# A nanobody on the helical face of a bacterial sensor histidine kinase

## The target and its site

The target was a sensor histidine kinase from *Weissella cibaria*, one of the proteins bacteria use to turn signals into phosphorylation; the sequence shown may be a single domain of it.

Target sequence: MQNLHDSVTQDLIAIKLKLELLDRQFNVPPATQQSIAALLDFTQHSVDKARQQISDMKTDVAKTSYHSVDIISDIVERFVLEYQISINTAIDDVSLSHHLGVNLSSILNELLTNVVRHANSPSAVVLFKRSAYGYDLSVIDFGVGMTVTSPKDGHYGMQGVLDRVKGLNGRITINTDANEGTTVSISLPKGVFE

The binder was a nanobody, a single antibody domain of 119 residues, numbered here sequentially along the chain.

Starting nanobody: EVQLQESGGGLVQAGGSLRLSCAASGRTFSIGTMGWFRQAPGKEREFVAEIYWYRGRTYYADSVKGRFTISRDNAKNTVYLQMNSLKPEDTAVYYCAARDFGNFRYGYWGQGTQVTVSS

The predicted pose of the binder on its target:
Amino acid sequence: MQNLHDSVTQDLIAIKLKLELLDRQFNVPPATQQSIAALLDFTQHSVDKARQQISDMKTDVAKTSYHSVDIISDIVERFVLEYQISINTAIDDVSLSHHLGVNLSSILNELLTNVVRHANSPSAVVLFKRSAYGYDLSVIDFGVGMTVTSPKDGHYGMQGVLDRVKGLNGRITINTDANEGTTVSISLPKGVFE
Amino acid sequence: EVQLQESGGGLVQAGGSLRLSCAASGRTFSIGTMGWFRQAPGKEREFVAEIYWYRGRTYYADSVKGRFTISRDNAKNTVYLQMNSLKPEDTAVYYCAARDFGNFRYGYWGQGTQVTVSS
Repeated sequence: MQNLHDSVTQDLIAIKLKLELLDRQFNVPPATQQSIAALLDFTQHSVDKARQQISDMKTDVAKTSYHSVDIISDIVERFVLEYQISINTAIDDVSLSHHLGVNLSSILNELLTNVVRHANSPSAVVLFKRSAYGYDLSVIDFGVGMTVTSPKDGHYGMQGVLDRVKGLNGRITINTDANEGTTVSISLPKGVFE
Repeated sequence: EVQLQESGGGLVQAGGSLRLSCAASGRTFSIGTMGWFRQAPGKEREFVAEIYWYRGRTYYADSVKGRFTISRDNAKNTVYLQMNSLKPEDTAVYYCAARDFGNFRYGYWGQGTQVTVSS
């Protein structure tokens, strides 16, 4: 586990350095330079995420479980404080493994980032509710709506969410209408909570 | 930047009690969770207890449940660890730690305070 994370982090750093070399040494056209800058930013973000995951593993080794109410409330509070957005919550409490806690945190962070950066919504609702098949996480905004059109659409970051949901054997539903907001619902099966 | 300062360590006999304090200063508005870790000589640093800002929920390592109590004074940005029924096995350097809201990683650490429990 630790060696895999270190290997992935070193690969990402190598990719970043190669991108920096291309940008610096080849006198690239402005449109290409803009694309390289976007890749550099994305790669740096991936390095930061990988380093944080490694640090969390080293400093939290004795803690094996978490509670959904703490994880979700903690993230919601960060967005309220940082972006001054109003977020109402209804959260069913369940014990989460460290692995599930990290994935749920990443999913919720990305969904709320989409709300604050793209939905133009002064408020949101976060629901985490038990269902017959497991638990459902819903993030509801009242903004301009969104379109999931391409994996290359980095503005919404939905590919990372889709990959994590797939890895958890979950399902994702997006309901959106222009200027009527967006609801992203993620259904996670009971088995990932056991 | 956040700075953490521990106090209250010392020497105590087995069965005794000790109260550790940790004051946070600097840019403390983003701190969501504070906690305590400990490290005995030649051993890995291990989790002891943590307390969340929101609603004050607390969590403990199994080895200290029922003996240790973590609490927090948000107005003073201070966290406490009340350690009762101390055992020689509790001998360690105790570190205060804190992390920002929404972050699993404890990014802020104190210098540590020695707790020694004699038999």

The site combined helices with a neighboring strand and loops. Acidic target residues (D70, D74, E77, D93) lay among basic ones (K63, R78) and nonpolar ones (V61, V69, I71, V102). In the starting model, the binder's CDR2 supplied E50, which paired with the target's K63, R57, which paired with D70 and D93, and Y59, which hydrogen-bonded to D70. Its CDR3 laid F101 against E77, R78 and L81, and F104 against Y66, I71, G101 and V102.

Every structure here, and every gain, loss or tie in binding, was computed, not measured.

## CDR3 and the center of CDR2

The first mutant combined R55->L in CDR2 with F104->L and R105->H in CDR3. Once the binder acquired these mutations, its complex with the target was predicted to be far more stable, and it became the best design so far. R55 had made no steady contact, whereas L55 packed on the target's V69 and S73. L104 kept all of F104's contacts, while position 105 exchanged packing on S55 and D56 for contacts with Q2 and D6. The pose also shifted, bringing Y52 onto D74 as well as D70. A nonpolar side chain probably suited V69 better than a charged one, but the three mutations were not separated.

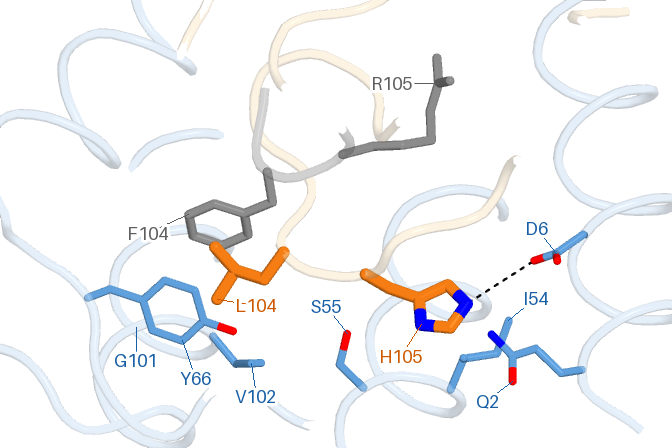
F104->L and R105->H, with the old side chains in gray, the new ones in orange and the target's residues in blue, including Q2, D6, S55, Y66 and V102. In every panel, a dashed line is a polar contact in that particular model; the description keeps to bonds found in a majority of the models.

The next mutant carried F29->I in CDR1, Y52->N in CDR2 and G102->N in CDR3. Predicted binding was far down against the best design so far, which was kept. Y52 had packed on the target's D70 and D74, G102 had only brushed D74, I75 and S105, and F29 had touched nothing steadily. The model gave no trustworthy placement for the mutant, so its new contacts could not be read. Asparagine's smaller side chain may have been a poor substitute for the tyrosine ring.

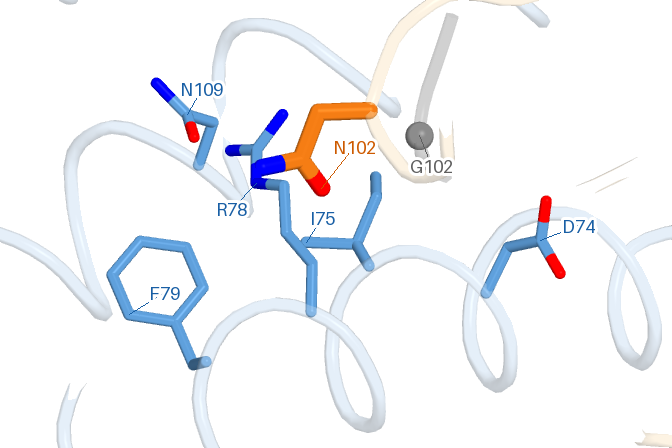
G102->N, laid onto the earlier design's pose, near the target's D74, I75 and R78.

Y52->E was then combined with F101->L and Y108->H, both in CDR3. With these mutations, binding was predicted to weaken greatly, and the best design so far stood. Y52 had lain against D70 and D74, and F101 against D74, E77 and R78; Y108 had no steady contact. Again the computed pose was unreliable. Glutamate would have brought negative charge toward two aspartates, a likely source of repulsion, though the companion mutations blurred the inference.

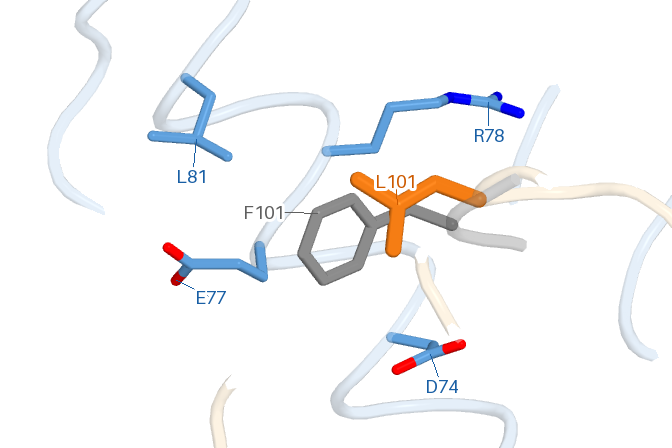
F101->L, laid onto the earlier design's pose, near the target's D74, E77, R78 and L81.

Another mutant paired Y52->K with G107->Q, in a part of CDR3 without steady contacts. In their presence, binding was predicted to be much diminished, and neither mutation was carried forward. Lysine's positive charge might have been expected to suit D70 and D74, yet the model found no dependable arrangement. Charge attraction apparently did not make up for the lost aromatic ring, if position 52 was the cause.

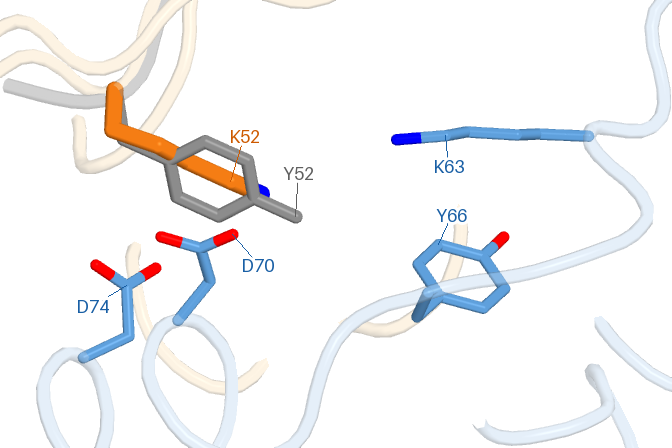
Y52->K, laid onto the earlier design's pose, near the target's K63, Y66, D70 and D74.

## The CDR2 loop and its neighbors

L55->F in CDR2 came with R99->K and G102->T in CDR3. Carrying them, the binder was probably weaker than the best design so far, which remained in place. F55 gained contacts, reaching D70 and D74 as well as V69 and S73, and K99 touched Y66 as lightly as R99 had. T102 moved to N109. But the pose shifted, and R57 lost its salt bridge with D93 while Y59 lost its packing on H67. The larger ring at 55 may have disturbed these neighbors, though any of the three mutations could have contributed.

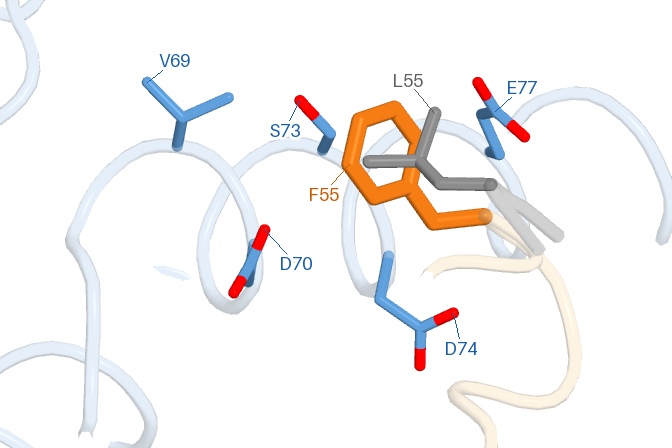
L55->F, near the target's V69, D70, S73, D74 and E77.

The following mutant joined Y54->Q and R57->W in CDR2 with L104->F in CDR3. Its complex was predicted to be far less stable, so the best design so far was unchanged. Y54 had packed on S73 and E77, L104 on Y66, I71, G101 and V102, and R57 had paired with D70 and D93. No convincing pose emerged to show what replaced them. Tryptophan has no positive charge to offer those two aspartates, which probably mattered, although the separate effects remained unknown.

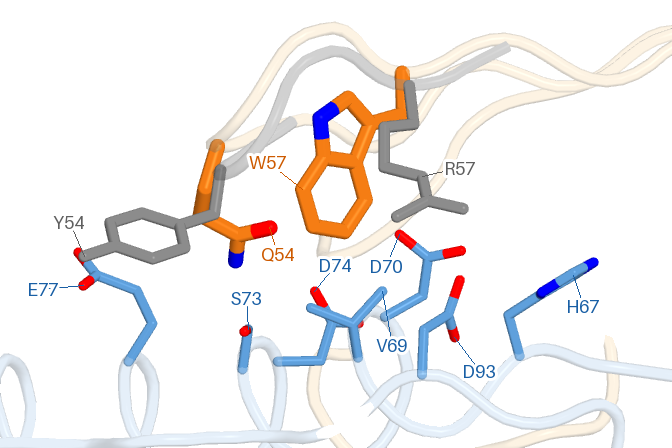
Y54->Q and R57->W, laid onto the earlier design's pose, near the target's D70, S73, E77 and D93.

Y52->D was tested alone. Predicted binding fell far below the best design so far, and the mutation was dropped. The tyrosine had packed on D70 and D74; with aspartate there, the model no longer placed the binder with confidence. Because nothing else changed, the predicted loss belonged to this position. Like charges and a missing ring offered a plausible explanation.

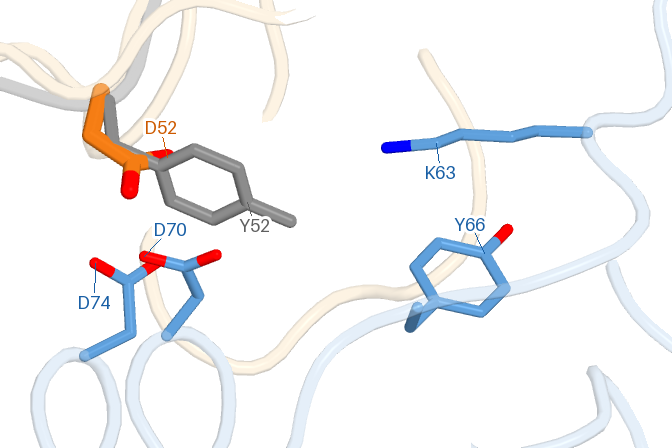
Y52->D, laid onto the earlier design's pose, near the target's K63, Y66, D70 and D74.

G32->I in CDR1 was paired with Y106->V in CDR3. With both, binding was predicted to weaken greatly, and the best design so far was retained. G32 had only grazed D74, and Y106 had no steady contact. The mutant's pose could not be trusted, so contacts did not explain the result; isoleucine's added bulk near D74 was one possible cause.

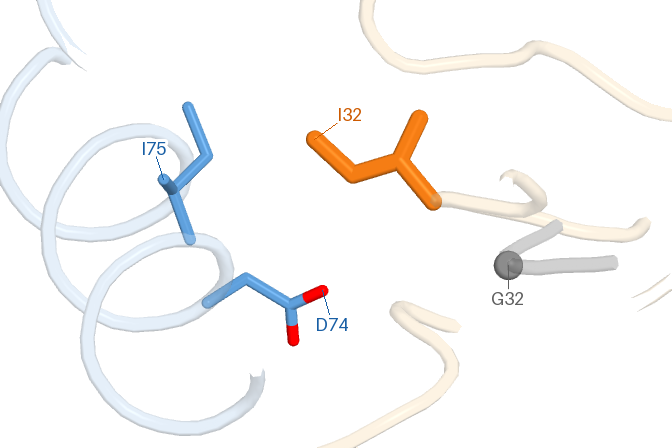
G32->I, near the target's D74 and I75.

## Position 101 and the CDR2 anchors

The next pair was E50->D in CDR2 and F101->A in CDR3. In their presence, predicted binding appeared essentially unaffected, and the best design so far was not replaced. D50 preserved the salt bridge with the target's K63, as its unchanged negative charge would allow. A101 kept D74 and R78 but lost E77, and R45 lost its packing on V61.

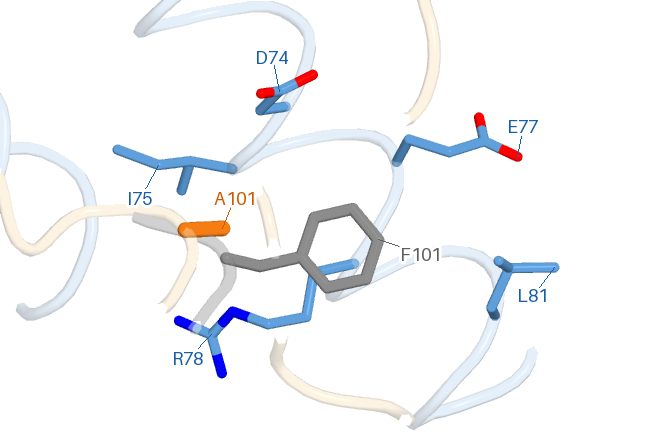
F101->A, near the target's D74, I75, E77, R78 and L81.

F101->L was then made alone. Carrying it, the binder was probably stronger than before, and it became the best design so far. L101 packed on the same D74, E77 and R78 as F101, while a shift in pose cost Y54 its contact with S73. These contacts did not explain the improvement. The earlier mutant that combined F101->L with Y52->E and Y108->H had started from the same parent, so its predicted loss could not be blamed on F101->L by itself.

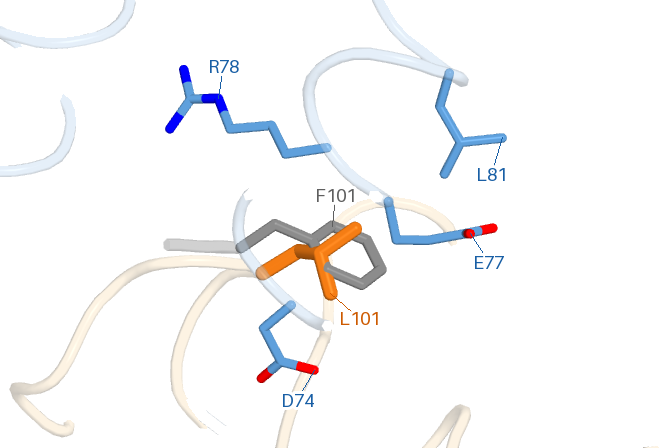
F101->L, near the target's D74, E77, R78 and L81.

Y59->V, in CDR2, was another single mutation. The resulting complex was predicted to be less stable, and the tyrosine stayed. Y59 had packed on H67 and D70 and hydrogen-bonded to D70; V59 merely skimmed D70. Valine cannot make a side-chain hydrogen bond, a likely reason for the loss. The pose also moved, and R57 gave up its salt bridge with D93.

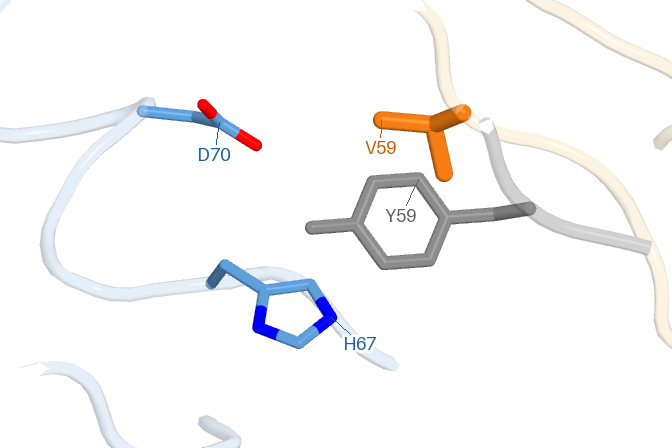
Y59->V, near the target's H67 and D70.

Y54->L in CDR2 was combined with G107->S in CDR3. Predicted binding rose above that of the best design so far, and both mutations were carried forward. Y54 had been packing on E77 alone; L54 touched S73 and E77. S107 made no steady contact. The compact nonpolar side chain at 54 may have fitted better, but G107->S was never tested apart from it.

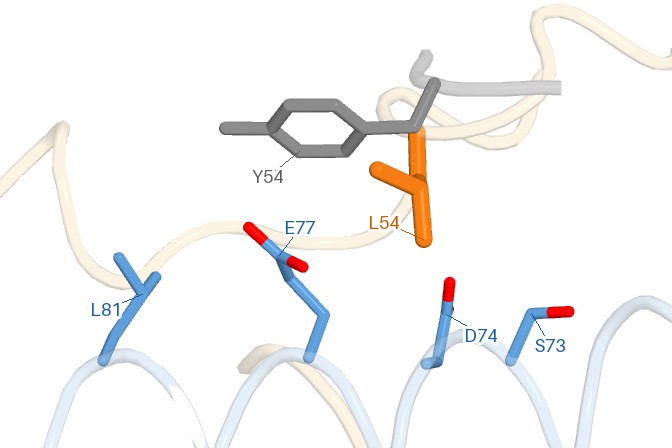
Y54->L, near the target's S73, D74, E77 and L81.

## The CDR3 tip and the CDR2 loop

E50->D was now joined by L101->V and N103->I in CDR3. With these mutations, binding was predicted to weaken greatly, and the parent was kept. D50 again held its salt bridge with K63. V101 lost contact with E77, and I103 lost N103's hydrogen bond to S55, leaving only glancing contacts. Isoleucine's side chain cannot hydrogen-bond, so that loss probably contributed, alongside the smaller residue at 101.

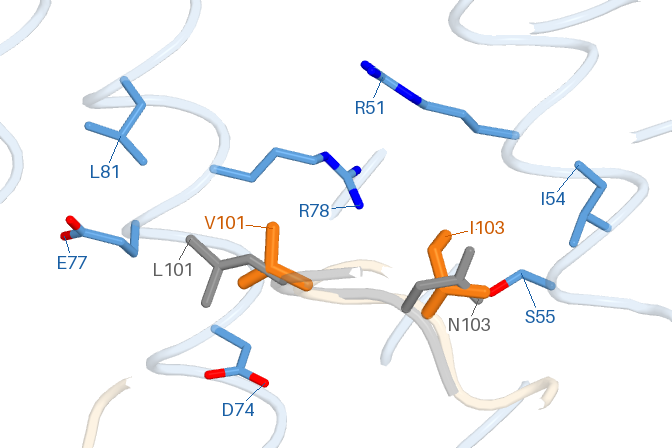
L101->V and N103->I, near the target's R51, S55, D74, E77 and R78.

Y52->H came with R99->E and N103->S. In their presence, binding was predicted to be diminished, and none was adopted. H52 still packed on D70 and D74 and added a hydrogen bond to D74. E99 gained a salt bridge with K63 but sat near the like-charged D74, while S103 lost the contact with S55. Moreover, E50 no longer packed on K63. The new polar contacts apparently did not repay these costs.

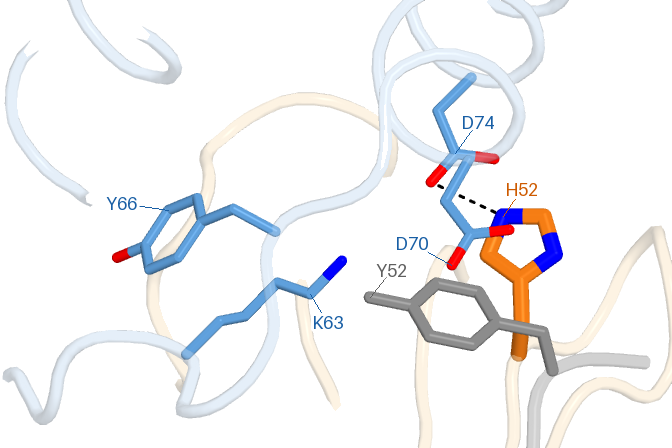
Y52->H, near the target's K63, Y66, D70 and D74.

L54->F was combined with R99->K and G102->Y. Carrying all three, the binder was probably far weaker than the best design so far, which stayed unchanged. F54 added D74 to its contacts, and Y102 reached I13, R51 and N109. As the pose shifted, however, Y52 lost D74 and L101 lost E77. Bulk at 54, 102 or both may have displaced better-placed neighbors.

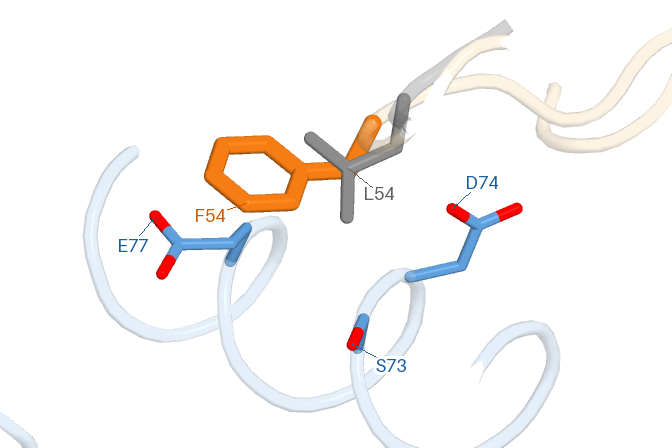
L54->F, near the target's S73, D74 and E77.

L55->G in CDR2 was paired with L101->W in CDR3. The complex was predicted to be far less stable, and both mutations were rejected. G55 lost the packing on V69, as expected without a side chain. W101 kept L101's contacts and added L81, while W109 lost V61. The missing leucine at 55 was a reasonable suspect, but the larger residue at 101 could not be cleared.

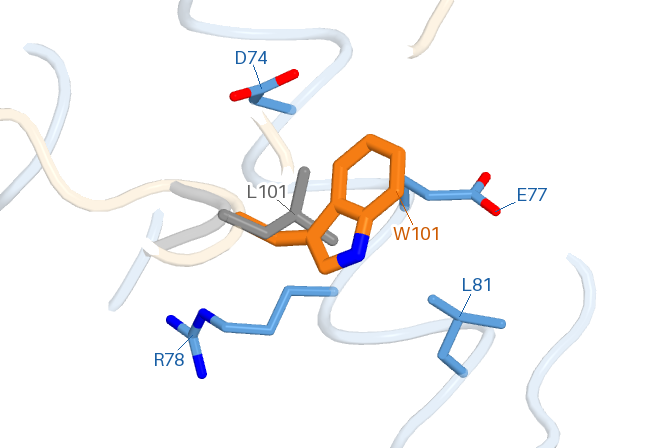
L101->W, near the target's D74, E77, R78 and L81.

## The complete interface

The overall best design was the mutant that introduced Y54->L and G107->S, on top of R55->L, F104->L, R105->H and F101->L. It was predicted to bind far better than the starting nanobody.

Final nanobody: EVQLQESGGGLVQAGGSLRLSCAASGRTFSIGTMGWFRQAPGKEREFVAEIYWLLGRTYYADSVKGRFTISRDNAKNTVYLQMNSLKPEDTAVYYCAARDLGNLHYSYWGQGTQVTVSS

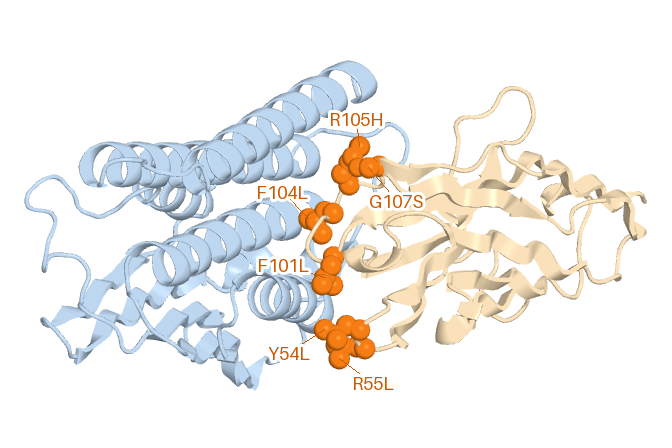
The whole final complex, with the target in pale blue, the binder in pale orange and the side chains that differ from the start as orange spheres.

## What this target wants from a binder

The predictions favored a tyrosine at binder position 52, against the target's D70 and D74. Aspartate alone lost heavily there, and asparagine, glutamate, lysine and histidine all appeared in losing combinations. They also favored tyrosine at 59, which both packed on D70 and hydrogen-bonded to it. A positive charge at 57 suited D70 and D93, and a negative charge at 50 suited K63, though neither was isolated by mutation.

Around these anchors, leucine was the favored side chain at 54, 55, 101 and 104. Only at 101 was its benefit shown alone; elsewhere it arrived with other mutations. Phenylalanine at 54, 55 or 104, glycine at 55, and valine or tryptophan at 101 occurred only in mutants predicted to be weaker, always with companions. Asparagine at 103 was worth keeping for its hydrogen bond to S55, with the same reservation.

The predictions advised against acidic side chains at 52, facing the target's aspartates, and urged caution about bulk at 32 and 102. They also showed that added contacts were not enough: several mutants gained them and were still predicted to bind less well.